Side-chain changes in a minibinder against a YorD domain-containing protein

The target is a bacteriophage SP-beta YorD domain-containing protein from Schleiferilactobacillus harbinensis, possibly a single domain of it: MAETDTYKQVFMTYPVQQQDGNFYHIDYVPQYVPVEYPKTTDPIPSELQGKIPKYDWQTSEWIDSQIDPTTAAITALQANAALLMAQFSMIKSTLTGLQKQVASLTNPATTTTTKEA

The starting binder has 72 residues: GDYEYVGSPGYNVVFFDAETDRWNVIIGDRIVVFDVRTGELTERPISREERRRLIRDAVRNPPNVYLYPALQ

The predicted pose of the binder on its target:
């Protein structure tokens, strides 16, 4: 009776790291929802405390990714910096395009070809 | 086991190519490449097919690969 209103913890698994450096994120679904690849309800073993766990679908178990947590934190910062640089580059390209559009509207020479015939 | 879901447009994908020392950033239908050796940054469009191939190759080669939820 109460089980139909309950939620269970599931791990959405990934082959690569998320923004926070983990190979998973936690979600909650109703108890009746089937859980299958790429999600698991297998809990992370306590032996992996202080490690970066990754789910191995060939063995159906959590493993130590063997990524050093300090190295992972540094590399995640580098990846985030690369993302920010890419976003700024795309913003700069958009601004350049807008500047050209504004210049085209304020420069009569660019509008003289067809309207004056 | 395919992990094809990581290629969806809901993610920005960042990966490092250790052979060329380049960070690759896939945002939507574009890729931005940062060359660590030269400091140069380039941007180009990519097709849906190229996007899927690049992400698949990155996931299958164990370089540093990161998924970011695509923000607005």

The site has two parts. A target helix presents A79, A82, L83, A86 and M90 to the binder's sheet. An extended target segment, M12 to Q19, meets the binder's N-terminal loop and forms backbone hydrogen bonds with its fifth strand. All structures and outcomes here are computed predictions, untested by experiment.

Round 1. The binder is changed by L41→V, with no net effect on predicted binding. Leucine, on the fourth strand, rests against target M85 and S89, whereas the shorter valine only grazes S89. The lost contact appears dispensable, and the starting design is kept.

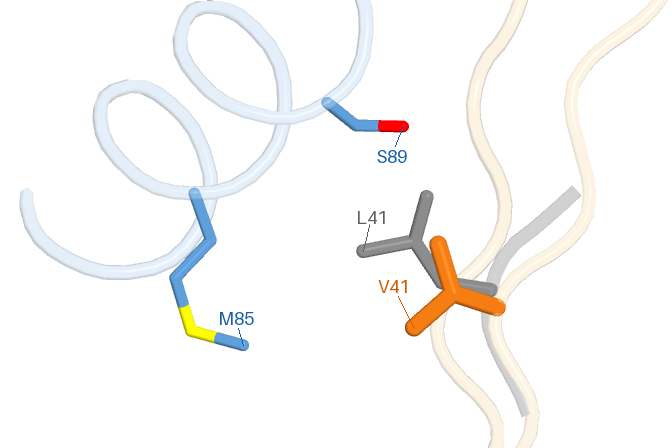
L41→V beside target M85 and S89, with the old side chain gray, the new one orange and target residues blue. The close-ups each come from a single predicted structure, whose polar contacts are dashed; a bond that most other predictions lack is treated as absent in the text.

Round 2. The change V65→R signals a possible large loss of predicted affinity. Valine, on the fifth strand, lies against target V16 and pairs its backbone with target Q17. With arginine, no reliable complex is modelled. A long, charged side chain probably suits this nonpolar contact poorly, and valine stays.

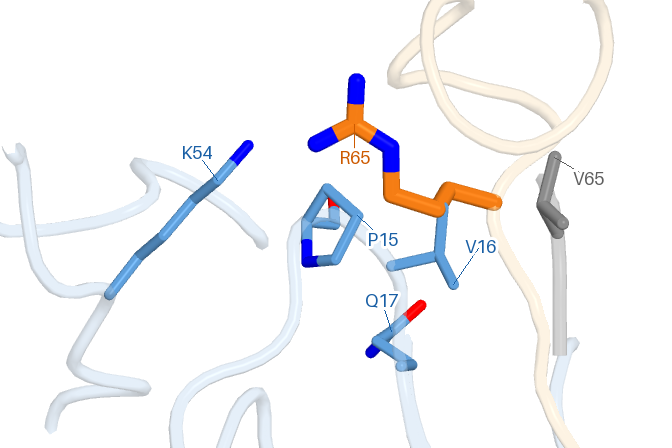
V65→R, overlaid on the earlier design's pose, near target P15, V16 and Q17.

Round 3. The variant with F34→R, V59→L, Y66→F and Y68→F is predicted to gain affinity. R34 still meets target M85, and L59, in the binder's helix, keeps target V16 but leaves P15. Removing the tyrosine hydroxyls costs hydrogen bonds to target Q17 and the backbones of A76 and N80, yet both rings stay against the helix, and F68 adds target A79. Nonpolar contact may matter more here than those bonds, though no single change can be credited. This becomes the best design so far.

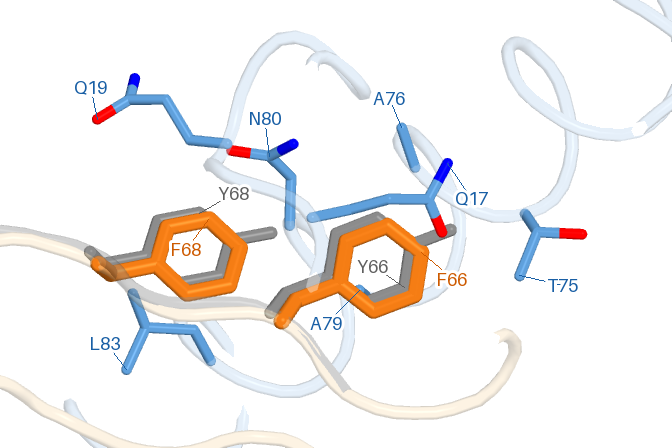
Y66→F and Y68→F among target Q17, Q19, T75, A76, A79, N80 and L83.

Round 4. The binder is changed by F66→L, and predicted binding stays about level. Leucine keeps the ring's contacts with target Q17, A76 and A79 and gives up T75. An aromatic ring therefore seems unnecessary here, although the change is not adopted.

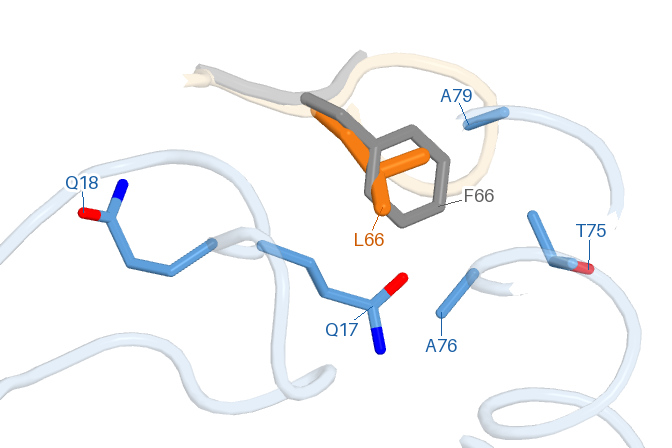
F66→L beside target Q17, T75, A76 and A79.

Round 5. For F66→E, the prediction points to a possible steep drop in affinity. The contacts of phenylalanine give way to a complex too uncertain to interpret. A plausible cause is the cost of burying a carboxylate beside target A76 and A79, which cannot offset its charge. F66 stays.

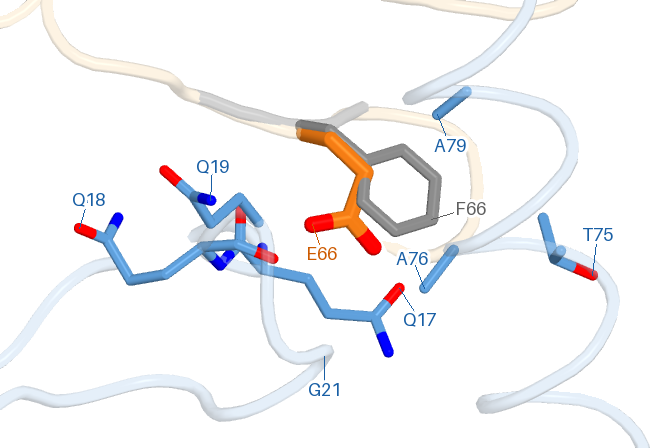
F66→E, overlaid on the earlier design's pose, near target Q17, T75, A76 and A79.

Round 6. The variant with R34→F, L59→V, F66→Y and F68→K is expected to lose much of its affinity. F68 nestles among target Q19, A79, N80 and L83, but lysine only brushes Q19, and Y66 also leaves the helix. The other three changes restore starting residues, so the variant differs from the start only at position 68. That implicates lysine, which probably cannot replace a ring on this surface. The variant is set aside.

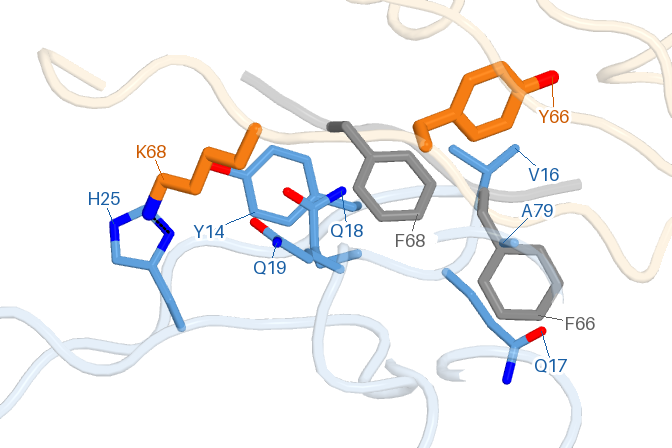
F66→Y and F68→K near target V16, Q17, Q19 and A79.

Round 7. The binder is changed by R48→P, L59→Y, P62→H and L67→R, and predicted binding is severely impaired. R67 retains leucine's contacts with target Y14 and V16, Y59 adds target P15, and neither P48 nor H62 holds the target. The contacts do not explain so large a decline. Proline could disturb the binder's helix, or arginine could be uncomfortable in a nonpolar spot. None of the changes is kept.

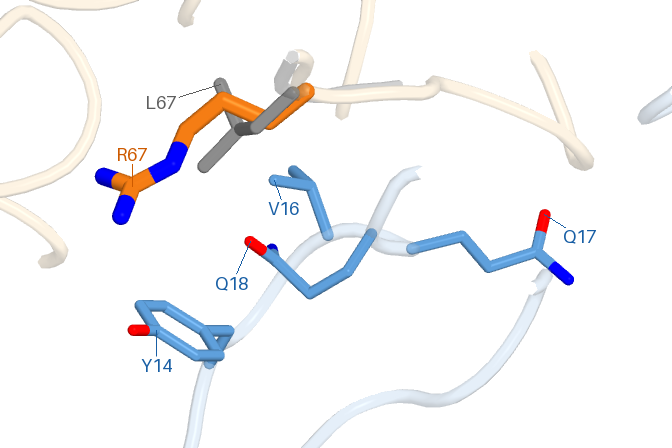
L67→R beside target Y14, V16, Q17 and Q18.

Round 8. Together, N12→S, F16→Y, L59→Y and F66→Y suggest a possible loss of predicted affinity. Y66 makes hydrogen bonds to target Q17 and T75, but the smaller S12 nearly loses target L83, and binder L67 parts from target V16. Binder position 16 stays out of contact. The new bonds evidently do not outweigh the costs of this combination, which is dropped.

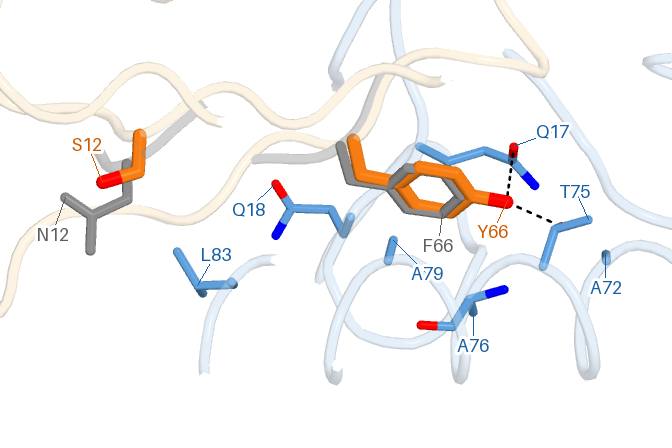
F66→Y and N12→S with target Q17, T75, A76, A79 and L83.

Round 9. The variant with Y5→F, L41→N, E43→F and F68→W is predicted to bind far more weakly. Its placement on the target is unreliable, so only the old contacts offer clues. Phenylalanine lacks the hydroxyl available to Y5 for bonding to the backbone of target T13, and tryptophan may crowd the space at target N80 and L83. Binder positions 41 and 43 make only marginal contact beforehand. The cause is unresolved, and nothing is carried forward.

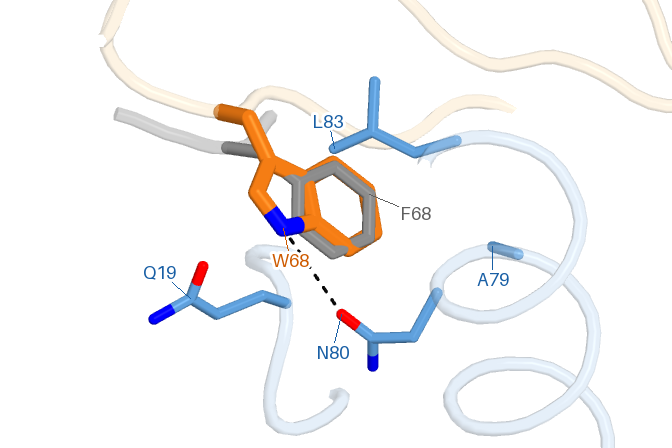
F68→W beside target Q19, A79, N80 and L83.

Round 10. The binder is changed by V6→Q, I27→T, E43→K and F66→L. Predicted binding falls sharply, and no dependable complex emerges. Since F66→L alone is tolerated, suspicion falls on the other changes or their combination. Polar residues replace V6, against target P15, and I27, against target L83 and M90, which may weaken both parts of the interface at once. The best design so far stands.

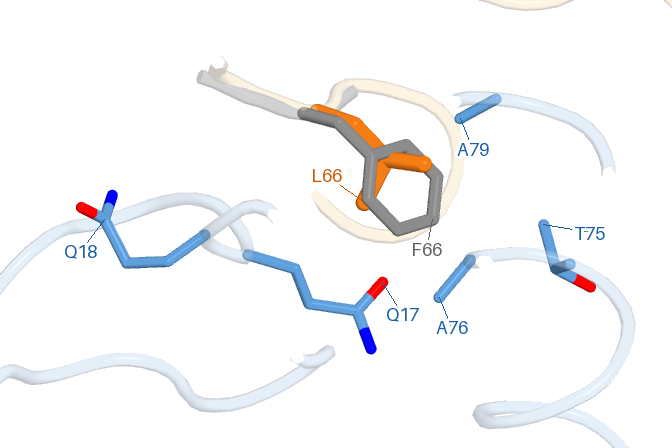
F66→L, overlaid on the earlier design's pose, near target Q17, T75, A76 and A79.

Round 11. The set I27→F, R30→G, P62→H and L67→R raises the prospect of lower predicted affinity. The larger F27 adds target A86 and Q87, but glycine has no side chain to cover target M90. R67 loses target V16, and binder Y5 slips from target M12 and P38. The wider contact at position 27 apparently fails to compensate, and the set is discarded.

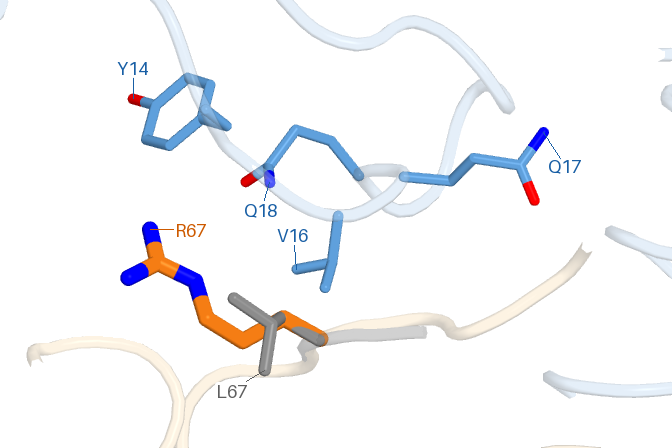
L67→R near target Y14, V16 and Q17.

Round 12. The variant with S8→D, L59→F, P62→D and L67→R is expected to suffer a large loss of affinity. F59 keeps target V16, and neither aspartate engages the target. R67 only skims the target from Y14 to Q19, without leucine's backbone bond to Q17, and binder Y5 loses its bond to target T13. Arginine at 67 is a recurring suspect, but binder P62 changes alongside it each time, so their effects cannot be separated. The variant is not kept.

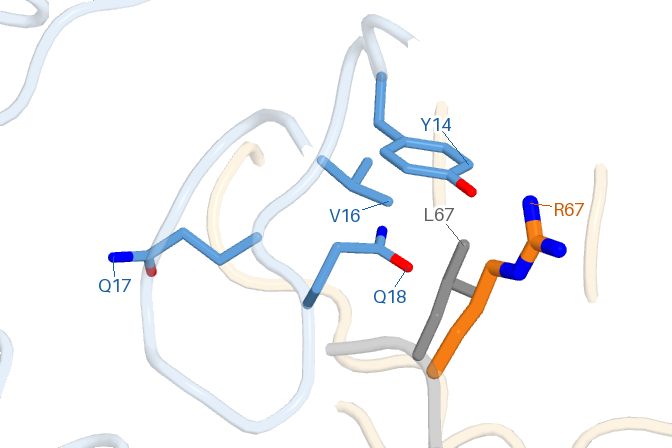
L67→R alongside target Y14, V16, Q17 and Q18.

Round 13. The binder is changed by R30→A, E43→R, L59→V and P62→Y, and predicted binding weakens. R43 reaches target M90 as the shortened A30 withdraws from it. V59 keeps target V16, while Y62 makes no lasting contact. Binder I27 also loses target L83, and binder V32 loses M90. Thinner coverage of the target helix may explain the result, and the earlier residues stay.

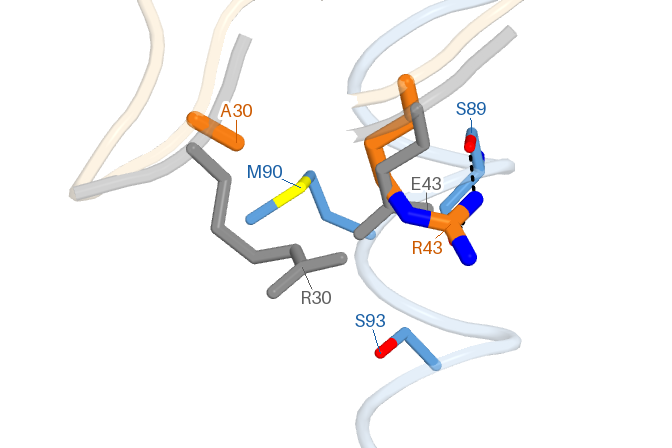
E43→R and R30→A beside target S89, M90 and S93.

Round 14. With V6→L, V14→A, E43→F and F66→M comes a possible large decline in predicted affinity. The complex cannot be modelled with any certainty. Binder V14 and F66 both touch target A79 beforehand, so shrinking one while making the other flexible could loosen that patch. The changes at 6 and 43 may also contribute, and all are dropped.

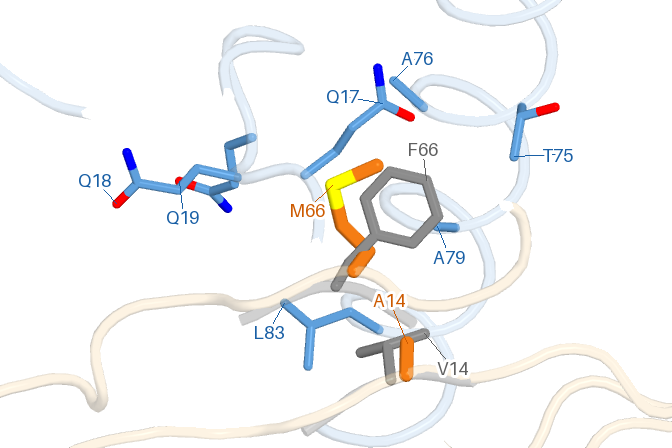
F66→M and V14→A near target Q17, T75, A76, A79 and L83.

Round 15. The W23→M variant is predicted to lose affinity. Tryptophan, on the second strand, spans target Q78, A79 and A82, while methionine reaches only A82. Binder I27 gains target A86 and Q87, but binder V65 loses its backbone bond to target Q17. The broad indole seems better suited to covering the small alanines of this helix, and W23 stays.

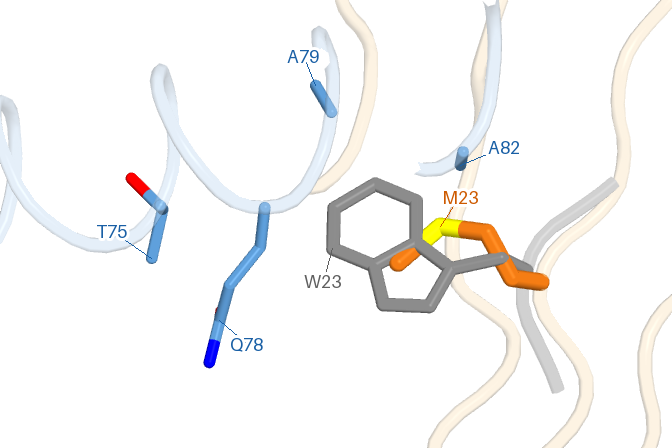
W23→M beside target Q78, A79 and A82.

Round 16. The binder is changed by F66→T, and predicted binding is enhanced. Threonine keeps target A79 and picks up Q18 while giving up Q17, T75 and A76. Binder N12 loses target L83, and binder V65 loses its backbone bond to target Q17, so the contacts alone do not explain the gain. Threonine is compact, uncharged and favorable in strands, which may help this strand settle beside the target. This becomes the best design so far.

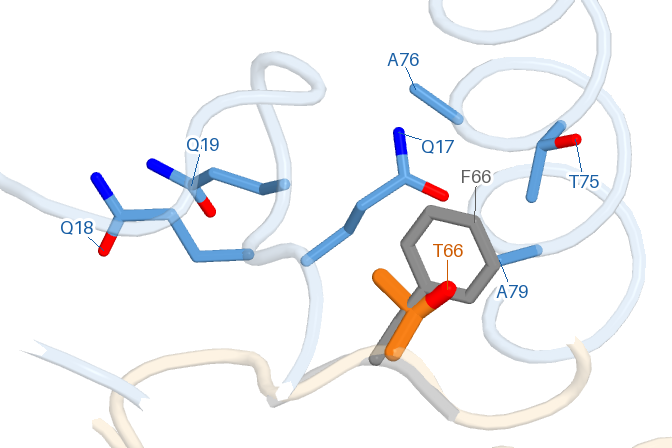
F66→T among target Q17, Q18, T75, A76 and A79.

Round 17. The changes Y5→M, V32→T, F68→N and P69→Q point to a possible severe loss of predicted affinity. No trustworthy complex is obtained. The variant removes the Y5 ring from target M12, Y14, Y37 and P38. It also puts polar groups where V32 meets target A86 and M90, F68 meets target A79 and L83, and P69 meets target Q19. Any of these could contribute, and none is retained.

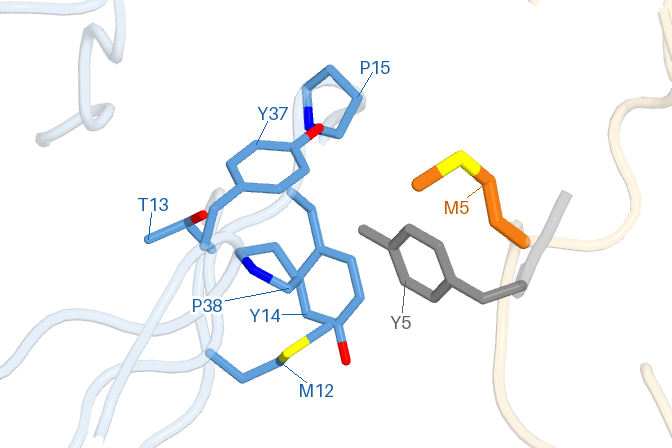
Y5→M among target M12, T13, Y14, Y37 and P38.

The best design overall comes from round 16. It carries F34→R, V59→L, Y66→T and Y68→F, has a confidently modelled interface, and is predicted to bind better than the start: GDYEYVGSPGYNVVFFDAETDRWNVIIGDRIVVRDVRTGELTERPISREERRRLIRDALRNPPNVTLFPALQ

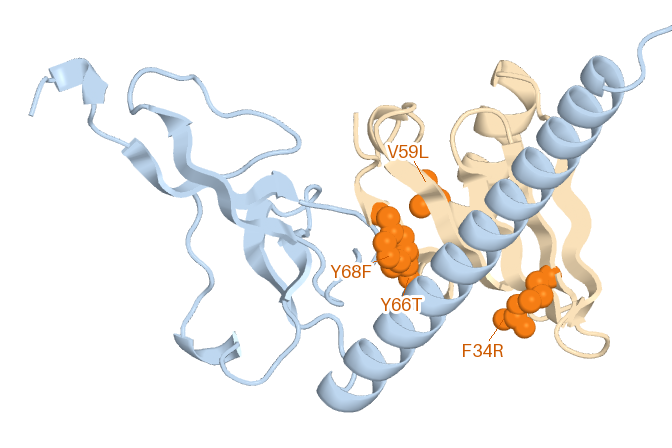
The whole final complex, with the target pale blue, the binder pale orange and side chains that differ from the start shown as orange spheres.

Against the target helix, the predictions favor a continuous, largely nonpolar binder surface. It has a broad ring at W23 over target Q78, A79 and A82, and branched side chains at V14, V25, I27 and V32 along the face from target A79 to M90. F68 lies between target Q19 and L83, while binder R30, R34 and E43 line the edge.

Along the target's extended segment, they favor backbone pairing from binder L67 to target Q17 and Q19, with nonpolar L59, V65 and L67 around target V16. In the binder's loop, Y5 supplies both a ring and a hydrogen bond to target T13, and V6 covers target P15. Position 66 does best with a small, uncharged threonine, although phenylalanine and leucine are tolerated.

The predictions argue most directly against arginine at 65, glutamate at 66, lysine at 68 and trimming W23 to methionine. Support for keeping Y5, V6, V14, I27, V32 and L67 is less direct, because they are changed only in combination, and V25 is never varied.